# A minibinder against the lactose-specific PTS IIa component

The binder covers a mostly helical surface on the lactose-specific IIa component of a Terrabacteria group PTS system. Hydrophobic side chains lie among polar and acidic ones, with a loop at one end.

Target sequence: MREEDYQISFEIIATAGDSKGYSMDAICDARKGDFESANEKLKEANQRLLQAHELQTDMIAKEAGGEQVPVNIILIHSQDHLTMANVAEELAEEMILLYKTIADLKTEIEEIKKKI

Starting binder, 67 residues: NEFERKISGLLIALVAIVKKYSKLLKEADDNGDGDDDKLQLLISLSLFIRMTINQMAFEIRQYKKSQ

All structures and binding effects described here are computed, not measured. Target residues are always labelled as such; all others belong to the binder. Each step makes several replacements in the running best, initially the starting binder.

## The two contact helices

Step 1 is A13L/I17P/F48G. On helix 1, A13 grazes target I60 and A64, and I17 rests against target E63 and A64. On helix 2, F48 nestles among target M59, I60, E63, V69 and V71. In this variant, predicted recognition of the target is far poorer than in the running best. No reliable pose emerges. Proline may disrupt helix 1, while glycine would vacate the ring's hydrophobic site.

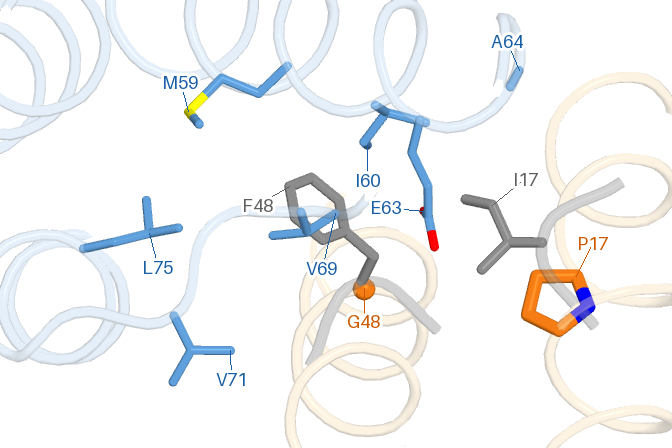
F48G and I17P near target I60, E63 and A64, with old side chains gray, new ones orange and target residues blue. Only one of the repeated predictions is pictured each time, with dashes for its possible hydrogen bonds; the discussion ignores those that don't recur across predictions.

Step 2, L47M/T52I/F58Y, runs along helix 2, where L47 touches target V71 and L75, T52 meets target I60, and F58 lies against target L49, L50 and H53. The variant shows a large loss in predicted affinity. M47 shifts toward target I76 and Q79, I52 keeps threonine's partner, and both Y58 and Q62 lose target L50. The added hydroxyl may suit that leucine patch poorly.

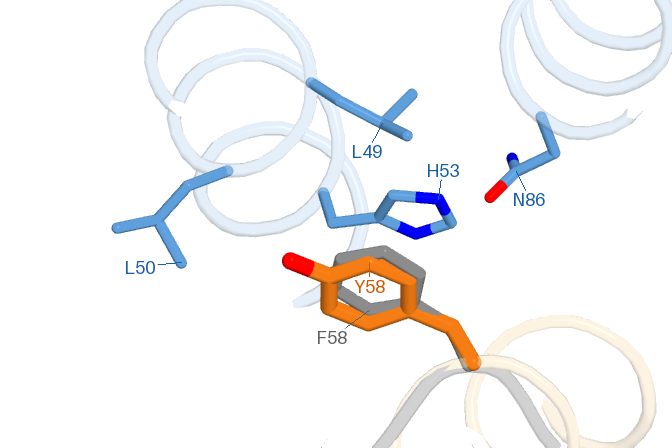
F58Y beside target L49, L50 and H53.

Step 3 combines L45M/M51Y/F58Y. L45 brushes target E63, and F58 covers the leucine patch. Midway along helix 2, M51 contacts target Q56, I60 and Q79. The computed outcome is a large loss of binding, with no dependable pose. A rigid ring may not fit where flexible methionine does.

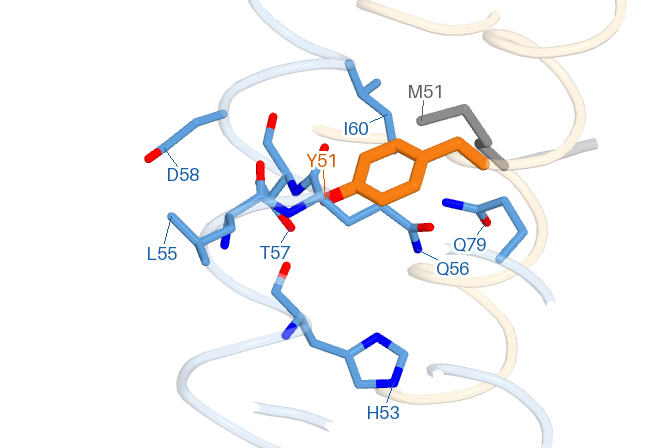
M51Y overlaid on the earlier design's pose, near target Q56, I60 and Q79.

Step 4 is A16I/K20N/I60T. On helix 1, A16 grazes target A64, and K20 forms a salt bridge and hydrogen bond with target E63. The binder's I60 has no steady contact. In this model, the binder appears better at binding the target, and the variant becomes the running best. I16 rests on target A64, while N20 and T60 lack steady partners. S44 gains a hydrogen bond to the target V69 backbone and L45 meets target E63, though F48 loses target V71. Added packing plausibly outweighs the lost salt bridge.

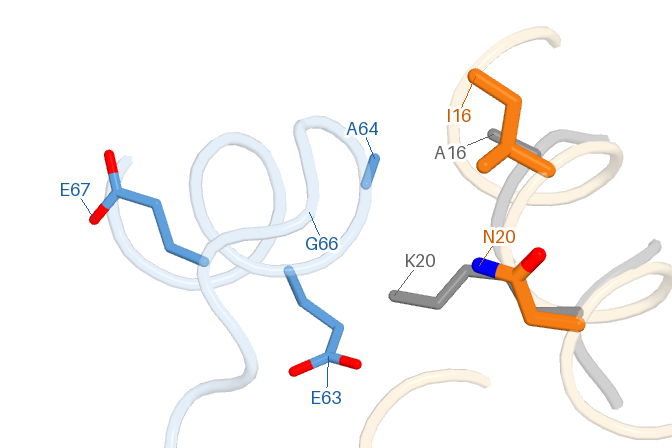
K20N and A16I beside target E63 and A64.

## Helix 2, from the target loop to the acidic patch

Step 5 introduces F48K/Q55P/Q62F. F48 occupies its hydrophobic site, Q55 hydrogen-bonds to target H53, Q56 and T57, and Q62 skims target L50. Modelled binding is likely far worse than that of the running best, and placement is uncertain. A buried charge and a mid-helix proline are both plausible causes.

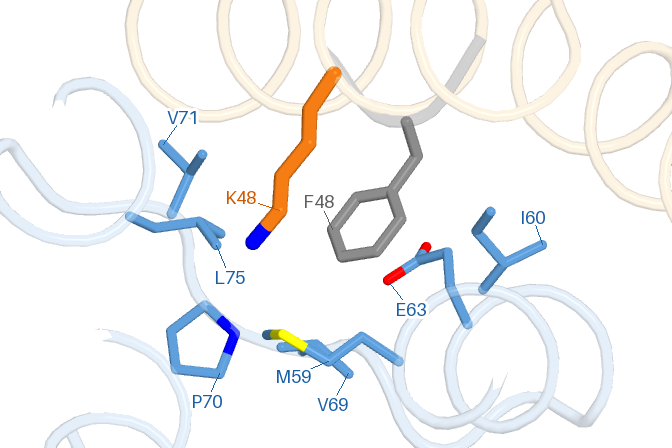
F48K overlaid on the earlier design's pose, among target M59, I60 and V69.

Step 6 is I16L/L47Y/R61I. I16 touches target A64, L47 touches target L75, and R61 hydrogen-bonds to target N86 and pairs with target E90. The binder is predicted to underperform the running best by a wide margin. L16 keeps its contact and Y47 reaches target V71, I76 and Q79, but I61 finds no partner and S44 loses its hydrogen bond. Removing a positive charge from the target's acidic patch probably contributes.

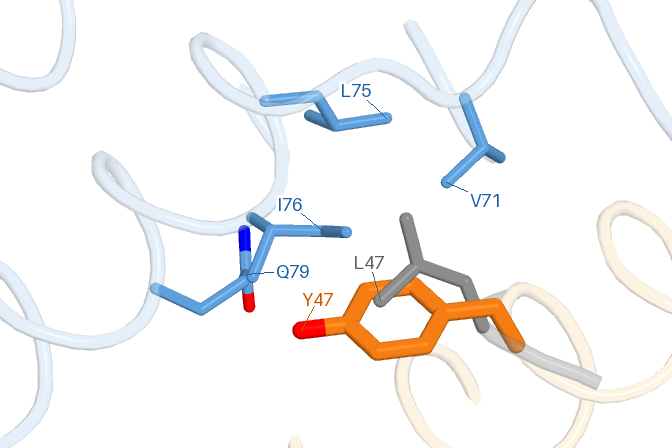
L47Y near target V71, I76 and Q79.

Step 7 makes M51Y/F58L/K65E. M51 lies against target Q56, I60 and Q79, F58 covers the leucine patch, and K65 forms salt bridges with target E89 and E93. Predicted recognition is far poorer than in the running best, and no reliable complex results. Glutamate would likely repel the acidic patch, and both packing sites may also suffer.

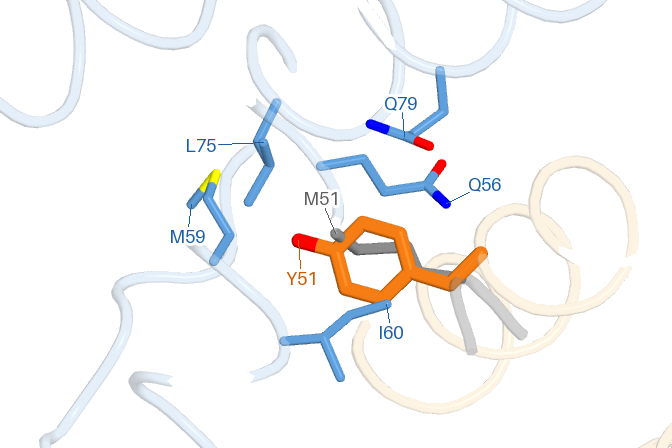
M51Y among target Q56, I60, L75 and Q79.

Step 8 is S44W/F48K/F58S. S44 contacts the target loop at V69 and V71, while the two phenylalanines cover their hydrophobic sites. Against the target, the variant shows a large loss in computed affinity. Its pose is unresolved, but trading both rings for polar side chains presumably removes much of the packing.

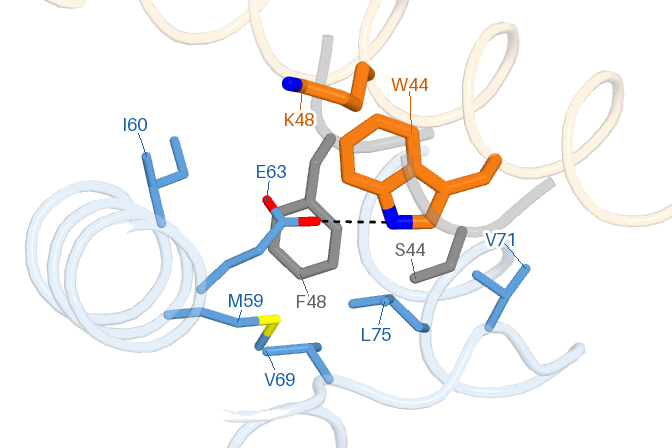
F48K and S44W near target I60, V69 and V71.

Step 9 brings L10V/I16L/F58A/K65T. On helix 1, L10 touches target I60 and I16 touches target A64; F58 and K65 engage the leucine and acidic patches, respectively. The predicted outcome is a large loss of binding, without a trustworthy pose. Alanine probably cannot cover the leucines, and threonine cannot form salt bridges.

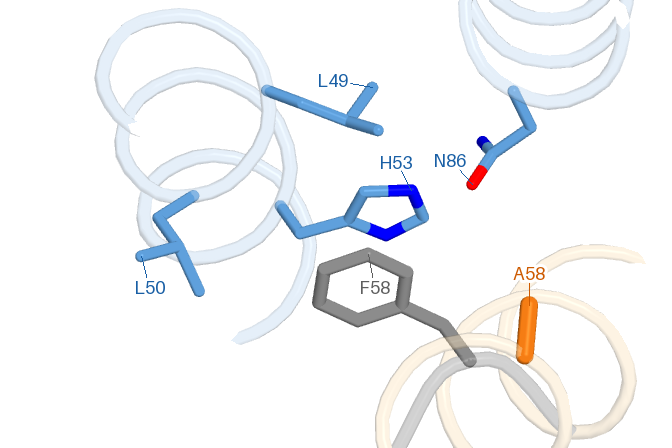
F58A overlaid on the earlier design's pose, beside target L49, L50 and H53.

## The polar centre and its neighbours

Step 10 is Q55D/M56K/E59Y. Q55 hydrogen-bonds to target H53, Q56 and T57, whereas M56 and E59 have no steady contacts. In this model, the binder appears better at binding the target, so these replacements carry forward. D55 keeps those partners and adds a bond to the target T57 backbone. Y59 lies against target H53 and bonds to the target E54 backbone, while K56 stays free. Y21 gains target E63 as S44 and L45 lose contacts. A fuller hydrogen-bond network and new ring packing may explain the gain.

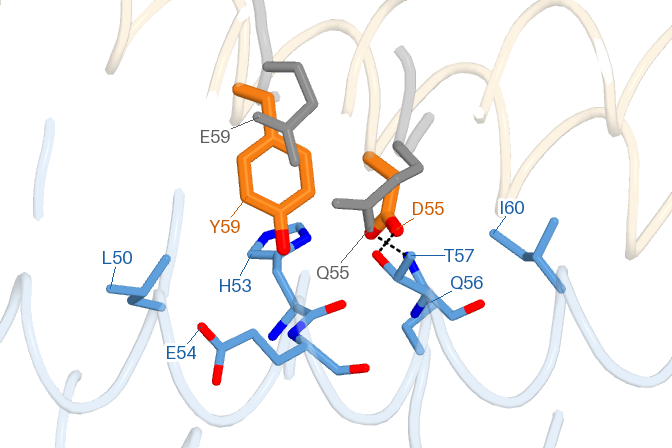
Q55D and E59Y near target H53, E54, Q56 and T57.

Step 11 combines D37V/L47V/T52I/N54S. D37 has no steady partner, L47 touches target V71, L75 and I76, T52 grazes target I60, and N54 grazes target H53. Predicted binding is likely better than that of the running best, which this variant replaces. V37 stays free, V47 keeps target V71 and I76, and S54 makes only light contact. I52 and F48 settle against target I60, and K6 pairs with target E54. Better burial of target I60 may help, but T52I also appeared in step 2, so it does not ensure a gain.

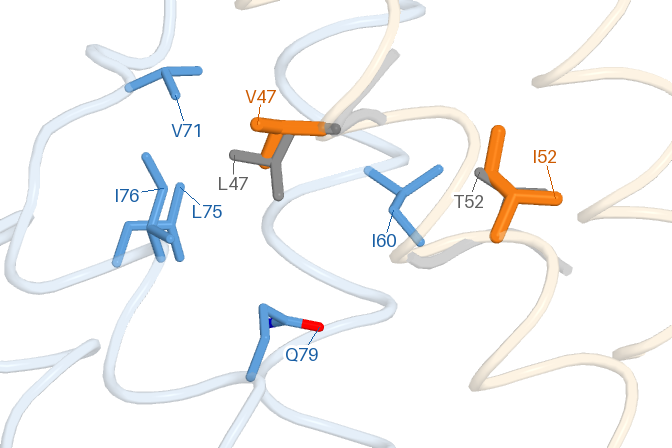
L47V and T52I near target I60, V71 and I76.

Step 12 is L10Y/Y21N/M51T/F58Y. L10 touches target I60, Y21 bonds to target E63, M51 spans target Q56, I60, L75 and Q79, and F58 covers the leucine patch. In the prediction, the binder greatly underperforms the running best. Y10 and Y58 add hydrogen bonds, but N21 disengages and T51 no longer reaches target L75 or Q79. The new bonds apparently cannot offset the lost contacts.

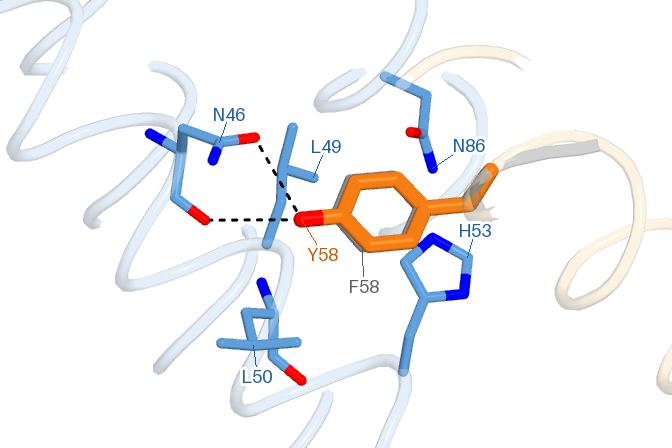
F58Y beside target N46, L49, L50 and H53.

Step 13 makes N20K/M51Y/Y59K/R61H. N20 brushes target E63 and A64, M51 fills its central site, Y59 bonds to target H53 and T57, and R61 engages target N86, E89 and E90. Modelled recognition is far poorer than in the running best. As in the other M51Y variants, no reliable pose emerges, which suggests crowding, although that replacement is never tested alone.

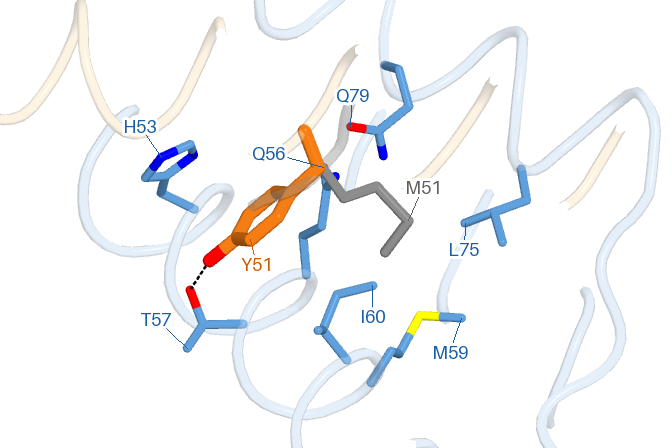
M51Y near target Q56, I60, L75 and Q79.

## The face between target E54 and the loop

Step 14 is A13G/F48L/K65Y. A13 skims target I60 and A64, F48 contacts target I60, E63, V69 and V71, and K65 pairs with target E89 and E93. The variant shows a loss in predicted affinity. G13 grazes target A64, L48 retains only target E63, and Y65 hydrogen-bonds to target E93. Reduced packing and the missing salt bridges probably both matter.

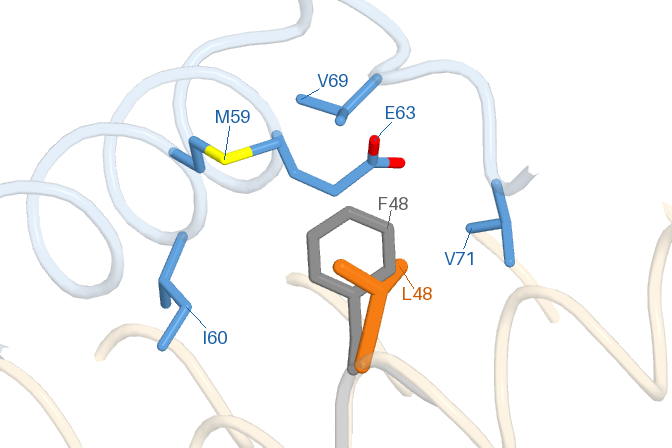
F48L among target I60, E63, V69 and V71.

Step 15 introduces S44V/F48H/Y59S. S44 touches target V71, F48 sits beside the same loop, and Y59 engages target H53 and T57. The computed outcome is a large loss of binding. V44 keeps its contact, H48 bonds to target E63 but loses the hydrophobic partners, and S59 disengages. Histidine seems too polar for its site, and serine too short.

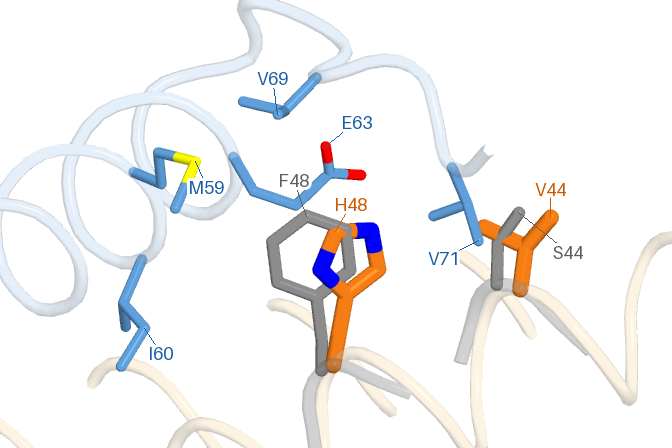
F48H and S44V near target E63, V69 and V71.

Step 16 is Y21L/M51N/Y59L. Y21 bonds to target E63, Y59 bonds to target H53 and T57, and M51 spans target Q56, I60, L75 and Q79. In this model, the binder appears far worse at binding the target and cannot be placed reliably. Leucines lack the tyrosine hydroxyls, and asparagine is probably a poor substitute for methionine's long nonpolar chain.

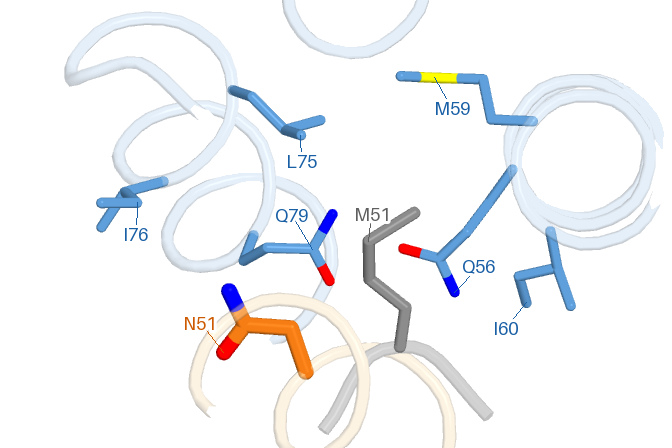
M51N overlaid on the earlier design's pose, near target Q56, I60 and L75.

Step 17 combines K6L/Y21S/S54A/D55M. K6 pairs with target E54, Y21 bonds to target E63, S54 brushes target H53, Q56 and L82, and D55 bonds to target H53, Q56 and T57. Predicted binding is likely far worse than that of the running best. L6, S21 and A54 lack steady contacts, while M55 rests against target H53, Q56 and I60 without hydrogen bonds. Packing apparently cannot replace these polar interactions.

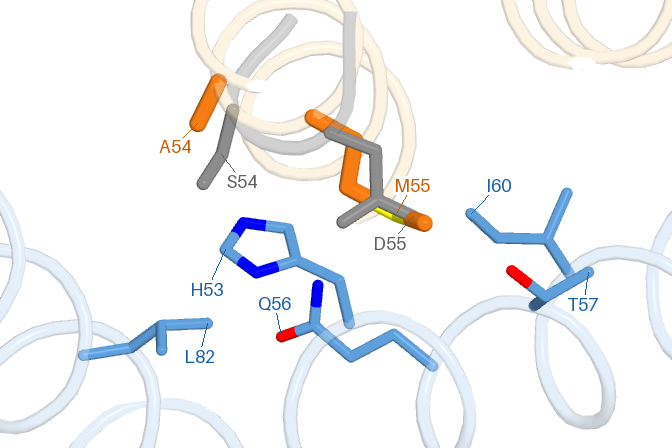
D55M and S54A beside target H53, Q56 and T57.

Step 18 is K6Y/I16W/F48I. K6 pairs with target E54, I16 touches target A64, and F48 contacts target I60, E63, V69 and V71. The binder is predicted to underperform the running best. Y6 only grazes target E54, W16 keeps target A64, and I48 loses target I60 and V69. The lost salt bridge and smaller side chain at position 48 are likely reasons.

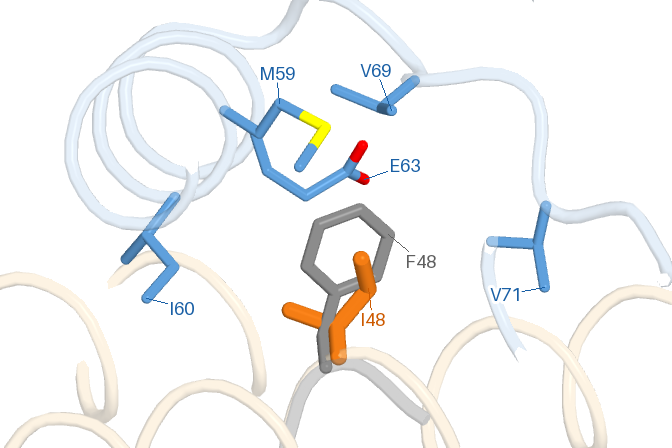
F48I among target I60, E63, V69 and V71.

## The whole interface

The overall best is the step 11 design, carrying A16I/K20N/I60T, Q55D/M56K/E59Y and D37V/L47V/T52I/N54S. It is predicted to bind far better than the start, with a confidently modelled interface.

Final binder: NEFERKISGLLIALVIIVKNYSKLLKEADDNGDGDDVKLQLLISLSVFIRMIISDKAFYTRQYKKSQ

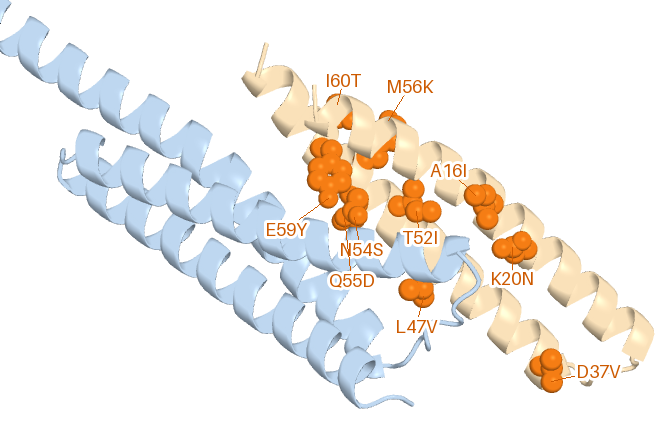
The final complex, with the target pale blue, the binder pale orange and side chains that differ from the start as orange spheres.

The predictions favor a hydrophobic ridge on helix 2: F48 between target I60 and the loop, flexible M51 reaching target L75, and F58 on target L49 and L50. Aliphatic L10, I16, I17, V47 and I52 extend this packing. They also favor hydrogen-bonding side chains: D55 and Y59 around target H53 and T57, and Y21 at target E63. Positive charges suit the edges, with K6 facing target E54, and R61 and K65 facing target E89, E90 and E93. The contacts do not explain any benefit from V37, K56 or T60.

The predictions disfavor replacing F48, M51 or F58, putting proline in either helix, stripping the central hydrogen bonds, and removing or reversing those positive charges. Because replacements always come in groups, each single-position preference remains an inference.